# Side-chain replacements in a minibinder against a DUF371 protein

The target was a DUF371 domain-containing protein from Nitrososphaerota.

Target sequence: MVQDEVIFYGHPNVQSLHGKTVEITKDEHLTLRGDCIIGVRASKACADLDETLKRRLASNDSVVSIEIMVGSETFVINGRGDERISLQNPHDIVIRKTNFVCPRTLSVRCDKASSDVPRKIVKMLQDKDAKGIFRITIE

The starting design was a 90-residue minibinder: MSDKKKAKAIIKELKPIFIRTFERLLSKEEIDQEEYSQSEIESVVDEAIEKNEKKLIKEVLSKKSKDAVIDAVDKIIDEPVKKEIERRKQ

The two are predicted to dock like this:
């Protein structure tokens, strides 16, 4: 088991309405165009993730579990690694339902996107002081 | 005049946020960012700002907070950036 965690915070403009992705970002600002974003001021971006985790994600055979935890609420997304995953982006982390890979891509072929996040969690994340944990696990 | 210069300075300070917005839109459209150089991304943002300068200055001067300015400017920039992405996909 290899695991890493990213702390992130809410923002009044969190919408979580994109049908293909979920994103967290180190950015402090979130405009309404960022409809895939669930959190800002993230403690880590792709480039900052554990090096063992990065190597495991760069495999087509890797099975990835992502837990989004806010207060007592947990939402789970399951996805895959991909040999093209580089995790070089210093600003963002993105997970995707599709198989598209770029330097922001953590996981592909995910079973959920930001539009699937329960609205209770989304409402909690509209508070700028709400704290979330984005936990990445590869068995 | 001083107000107009101040608004232009604010718009210039916010430019990195709009570059990030364009990069995010490319990511959402699943466009390989290697197909766009950093100078091309900056050029699209600069053109959007230039074409909408009067409107942007008006919005910057009317807003009471940095977040409100960012939201207003982003809304104005959104359509030109989307049009450029659509044009390039053809």
């Amino acid at each position: 088991m290899v695991q890493d965690e990213v702390i992130f915070y809410g923002h009044p403009n969190v919408q979580s309405l994109h049908g293909k992705t979920v994103e967290i970002t180190k950015d402090e600002h979130l405009t309404l165009r960022g409809d895939c974003i669930i959190g800002v001021r993230a403690s880590k971006a792709c480039a900052d993730l554990d090096e063992t985790l990065k190597r495991r994600l760069a495999s087509n055979d890797s099975v990835v579990s992502i837990e989004i935890m806010v207060g007592s609420e947990t939402f789970v997304i399951n996805g895959r690694g991909d040999e093209r995953i580089s995790l070089q982006n210093p600003h963002d982390i993105v997970i995707r339902k599709t198989n598209f890979v770029c330097p922001r891509t953590l996981s592909v072929r995910c079973d959920k996107a930001s539009s699937d996040v329960p609205r209770k969690i989304v409402k909690m994340l509209q508070d700028k002081d709400a704290k979330g944990i984005f936990r990445i696990t590869i068995e | 005049m001083s107000d107009k210069k101040k608004a232009k300075a604010i718009i210039k300070e916010l430019k990195p946020i709009f570059i990030r917005t364009f990069e995010r839109l490319l990511s959402k459209e699943e466009i390989d960012q290697e197909e766009y150089s950093q100078s091309e991304i900056e050029s699209v943002v600069d053109e959007a700002i230039e074409k909408n300068e009067k409107k942007l200055i008006k919005e910057v001067l009317s807003k009471k907070s940095k977040d409100a300015v960012i939201d207003a400017v982003d809304k104005i920039i959104d359509e030109p950036v989307k049009k450029e992405i659509e044009r390039r996909k053809q």

All structures and outcomes here were computed, so they describe the expected quality of an interface and were never checked by experiment.

The binder sat on the target mainly through helices 1 and 3. On helix 1, R20 and R24 faced an acidic patch around target D27 and D92, S27 hydrogen-bonded to target R96, and K28 paired with target D35. In the following loop, E30 lay against target T98 and F100, while helix 3 ran past target H29, T31 and R33. Each mutant was made from the best design so far, called the reference, and took its place only by outranking it.

1. R20E reversed the charge of a helix 1 arginine that formed salt bridges with target D27 and D92 and rested against H91. The mutant was predicted to bind worse and was dropped. The glutamate lost those contacts and sat near target D27, where repulsion probably added to the cost.

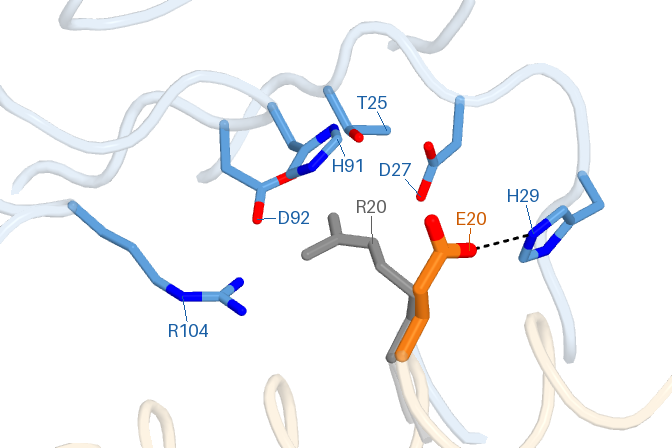
R20E, with the old side chain gray, the new one orange, and target residues including D27, H91 and D92 blue. These views use one predicted model apiece and draw its polar contacts as dashes; the text follows the consensus of the predictions, so the two can differ.

2. D67E lengthened an acidic side chain on helix 3 that only grazed target H29. Predicted affinity stayed about level, and D67 was kept. The glutamate merely brushed target H11 and H29, apparently too peripheral to matter.

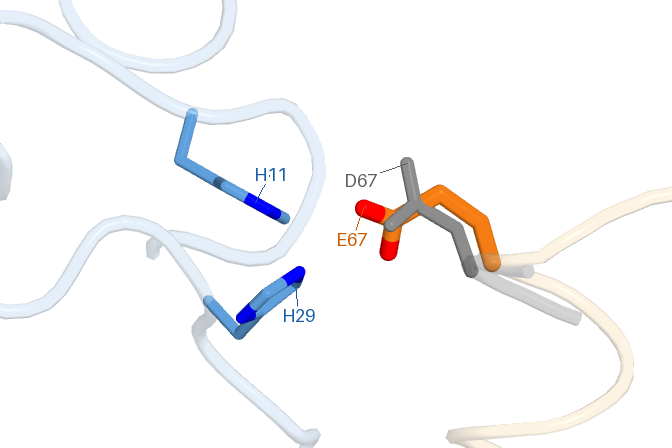
D67E beside target H11 and H29.

3. L25W put a large aromatic ring in place of a helix 1 leucine that scarcely reached target R33. This mutant ranked alongside the reference and was set aside. The tryptophan found no lasting contact with the target, so its extra surface presumably went unused.

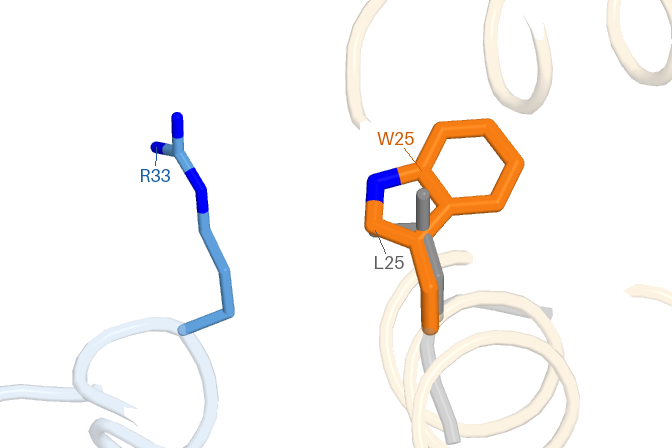
L25W with target R33.

4. E30K reversed the charge of the loop glutamate that hydrogen-bonded to target T98 and lay against T98 and F100. Predicted affinity decreased sharply, so E30 stayed. The lysine held no stable contact, and the losses spread to the salt bridge from binder R20 to target D92 and the backbone hydrogen bond from binder S27 to target R96. This suggested that E30 helped position helix 1 as well.

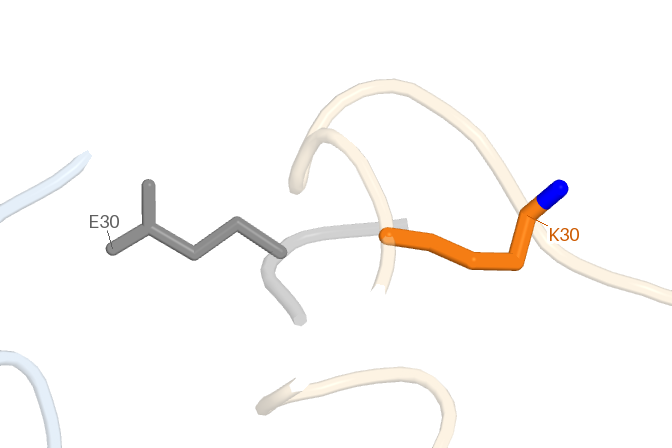
E30K, with the old binder laid onto the new pose and no target residue near enough to draw.

5. R24E replaced the helix 1 arginine that paired with target E23, D27 and D92 and touched I37. The prediction was essentially unchanged, and R24 remained. The glutamate faced those same acids but formed a salt bridge with target R104. That may have compensated, although the contacts did not fully explain why the reversal was tolerated.

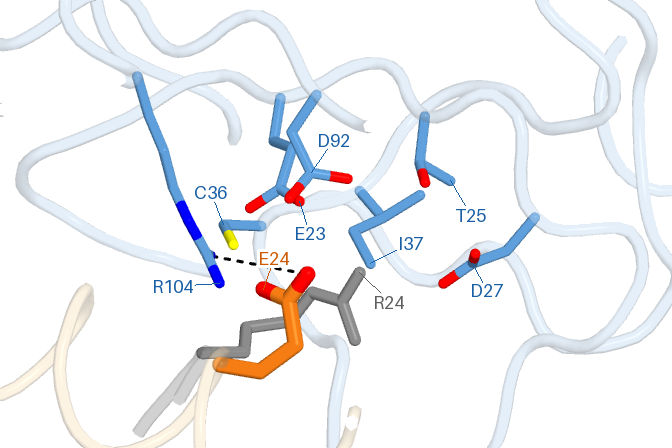
R24E among target residues including E23, D27, D92 and R104.

6. R20K exchanged the arginine bridging target D27 and D92 for another basic residue. The mutant came out about even and was not adopted. Lysine kept both salt bridges while losing the contact with target H91. Set beside R20E, this implied that positive charge mattered more here than the shape of arginine.

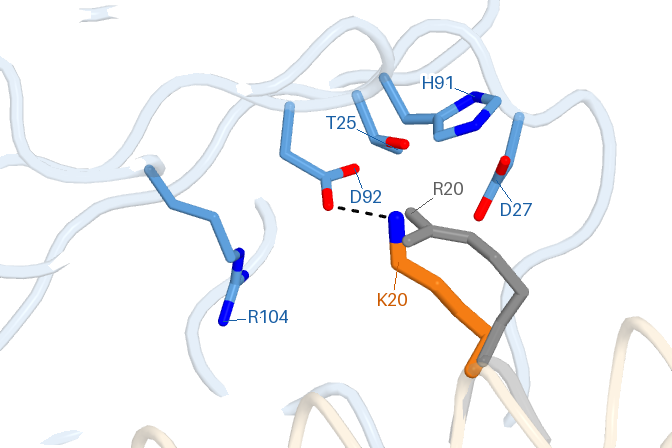
R20K near target D27, H91 and D92.

7. D71E added a methylene group to a helix 3 aspartate that hydrogen-bonded to target N13. The mutant came out far ahead in the prediction and became the reference. E71 left target N13, lay against target L32 and hydrogen-bonded to its backbone, and engaged target R33 through a salt bridge and a hydrogen bond from its own backbone. Longer reach probably improved the fit to this loop. However, D71 had made similar polar contacts in the R20K mutant without benefit, so those bonds alone were unlikely to explain the gain.

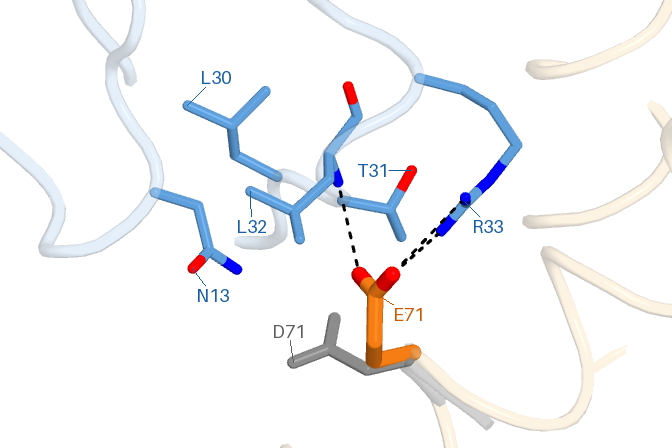
D71E with target N13, L32 and R33.

8. D78H, made with E71 in place, changed a helix 3 aspartate that now simply rested against target R33. Predicted affinity increased, and H78 was carried forward too. Histidine leaned on the same arginine, so the contacts offered no clear explanation. Its flat ring may have given the arginine a broader surface to lie on.

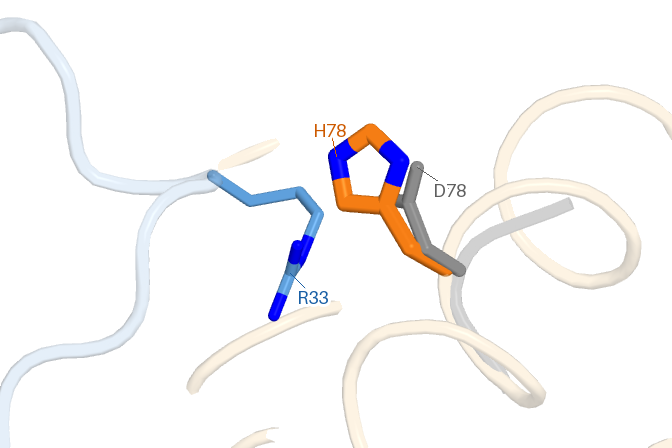
D78H next to target R33.

9. Q33E placed a charge on a loop glutamine that, in the reference, only skimmed target N89 and R104. The ranking hardly moved, and Q33 was retained. The glutamate touched target P103 and formed a salt bridge with R104. Such surface pairs often gain little over contact with water, which may have been the case here.

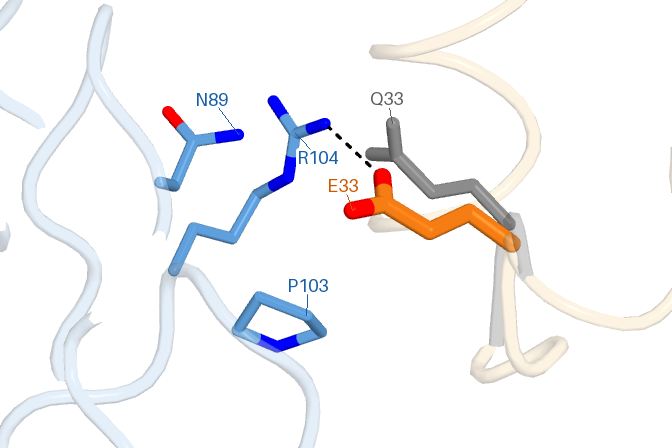
Q33E with target N89, P103 and R104.

10. D32P introduced a rigid proline at a loop position in faint contact with target F100 through P103. It was predicted to bind about as well as the reference, which stood. Proline settled against target F100, but this small nonpolar contact seemed to add little.

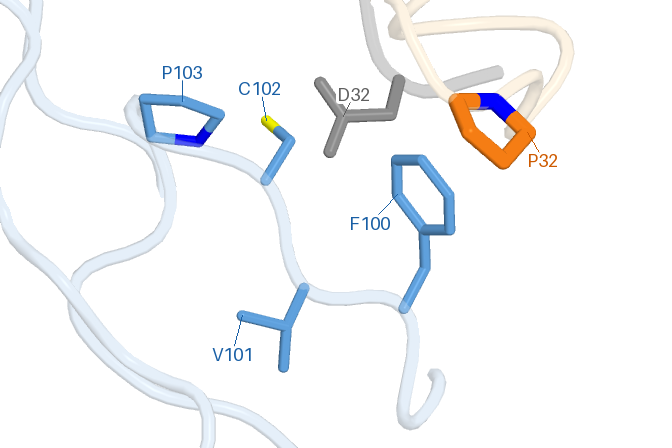
D32P along target F100, V101, C102 and P103.

11. Q33H put a ring in place of the loop glutamine at the fringe of target N89 and R104. The result was a comparable predicted binder, and it was not kept. Histidine made no persistent target contact, suggesting that the interface depended little on this side chain.

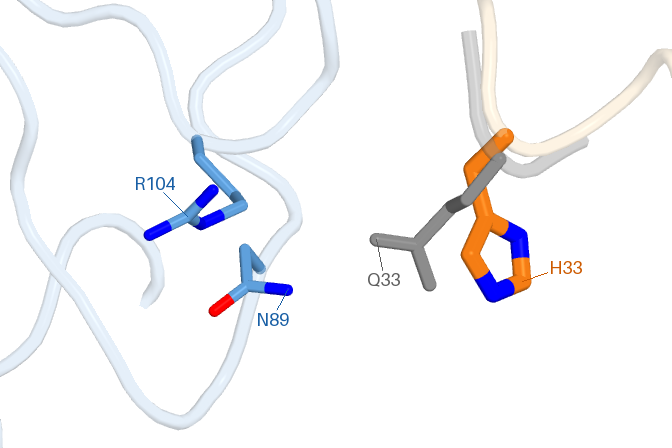
Q33H with target N89 and R104.

12. E30W swapped the loop glutamate lying on target T98 and F100 for a bulky aromatic residue. The mutant ranked far lower and was discarded. Tryptophan still touched target T98 but lost the hydrogen bond and the F100 contact, and binder S27 again lost its backbone bond to target R96. As with lysine, the likely cause was the loss of a specific polar fit that steadied neighbouring contacts.

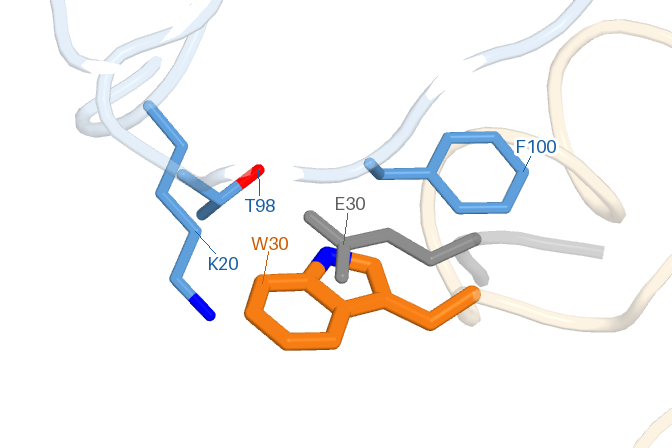
E30W with target K20, T98 and F100.

13. H78L replaced the helix 3 histidine resting on target R33 with an aliphatic side chain. This made a poorer predicted binder, so H78 stayed. Leucine still met target R33, while binder K75 lost its packing against that arginine and binder D74 gained some. Contact alone seemed insufficient, and a flat, polar ring may have suited the arginine better.

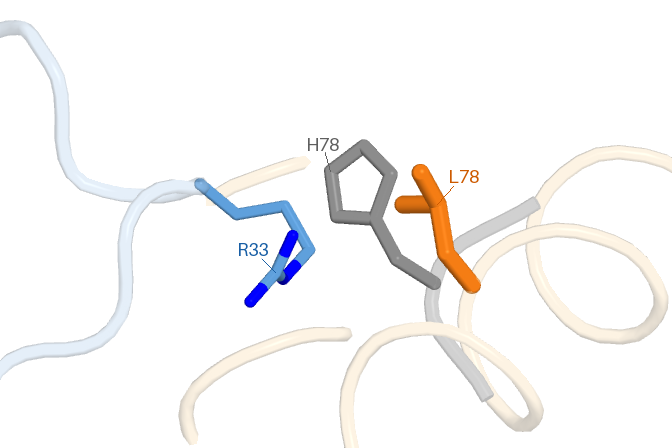
H78L next to target R33.

14. K28R altered the helix 1 lysine that paired with target D35 and hydrogen-bonded to the backbone of target R33. Predicted affinity held steady, leaving K28 in place. Arginine preserved the salt bridge and traded the hydrogen bond for contact with target H18, plausibly an even exchange.

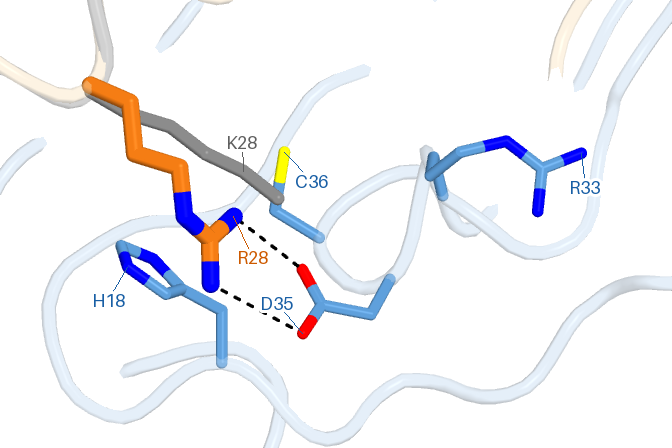
K28R among target H18, R33, D35 and C36.

15. D32L put a hydrophobic residue where the loop aspartate brushed target F100 through P103. The mutant came out neither clearly ahead nor behind and was left aside. Leucine lay against target F100 and C102, but as with proline, covering this patch appeared to bring no net benefit.

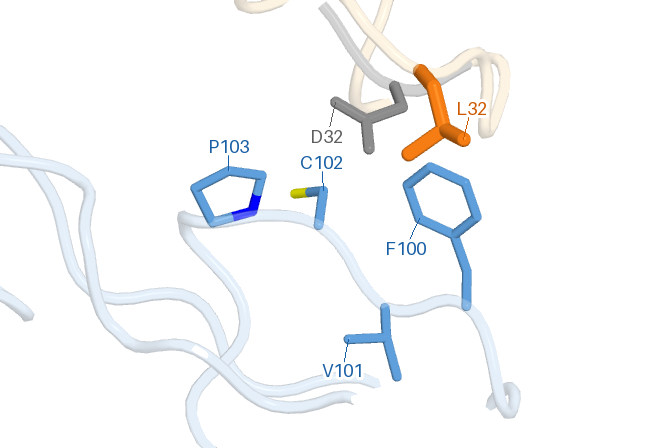
D32L along target F100, V101, C102 and P103.

16. Q33D installed a short acid in place of the loop glutamine that lightly touched target N89 and R104. It ranked about equal to the reference, which was retained. Aspartate formed a salt bridge with target R104, as glutamate had, reinforcing the inference that this pairing was worth little.

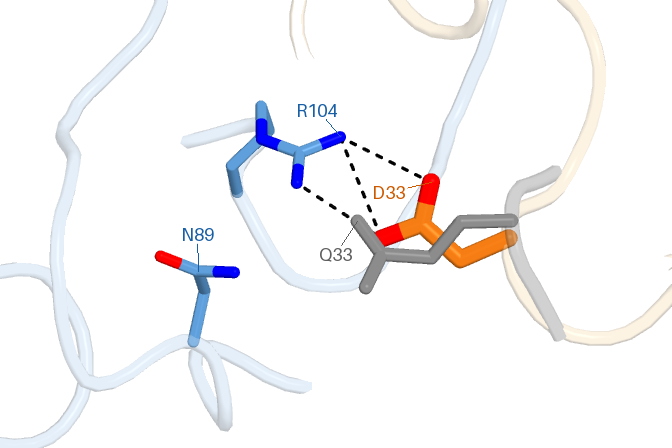
Q33D with target N89 and R104.

The best design overall carried D71E and H78. It was predicted to bind far better than the starting design, and its interface, shaped by the D71E and D78H replacements, was modelled with confidence.

Final sequence: MSDKKKAKAIIKELKPIFIRTFERLLSKEEIDQEEYSQSEIESVVDEAIEKNEKKLIKEVLSKKSKDAVIEAVDKIIHEPVKKEIERRKQ

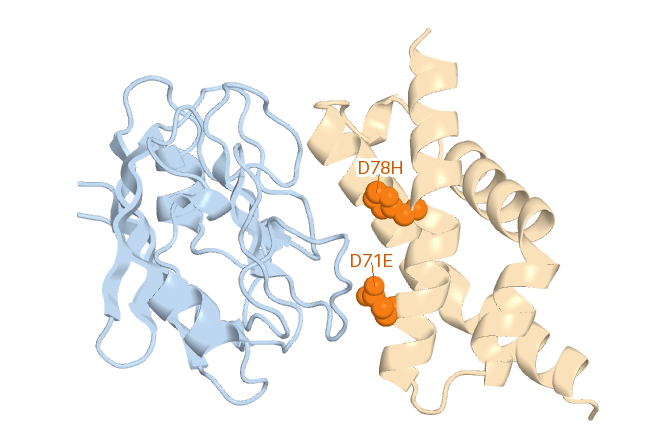
The final complex, with the target pale blue, the binder pale orange, and binder E71 and H78 as orange spheres.

Against this target, the predictions favored a helix 3 fitted closely to the loop holding target L32 and R33. That meant glutamate rather than aspartate at binder position 71 and histidine rather than aspartate or leucine at 78, with the unvaried D74 and K75 also meeting target R33. They also favored glutamate at binder position 30, against target T98 and F100, and arginine or lysine at 20, facing target D27 and D92. Binder position 28 accepted either basic residue and 24 tolerated a charge reversal, while the replacements at 25, 32, 33 and 67 made little difference even when they added contacts. The choices to avoid, by these predictions, were an acid at binder position 20, leucine at 78 and, above all, lysine or tryptophan at 30.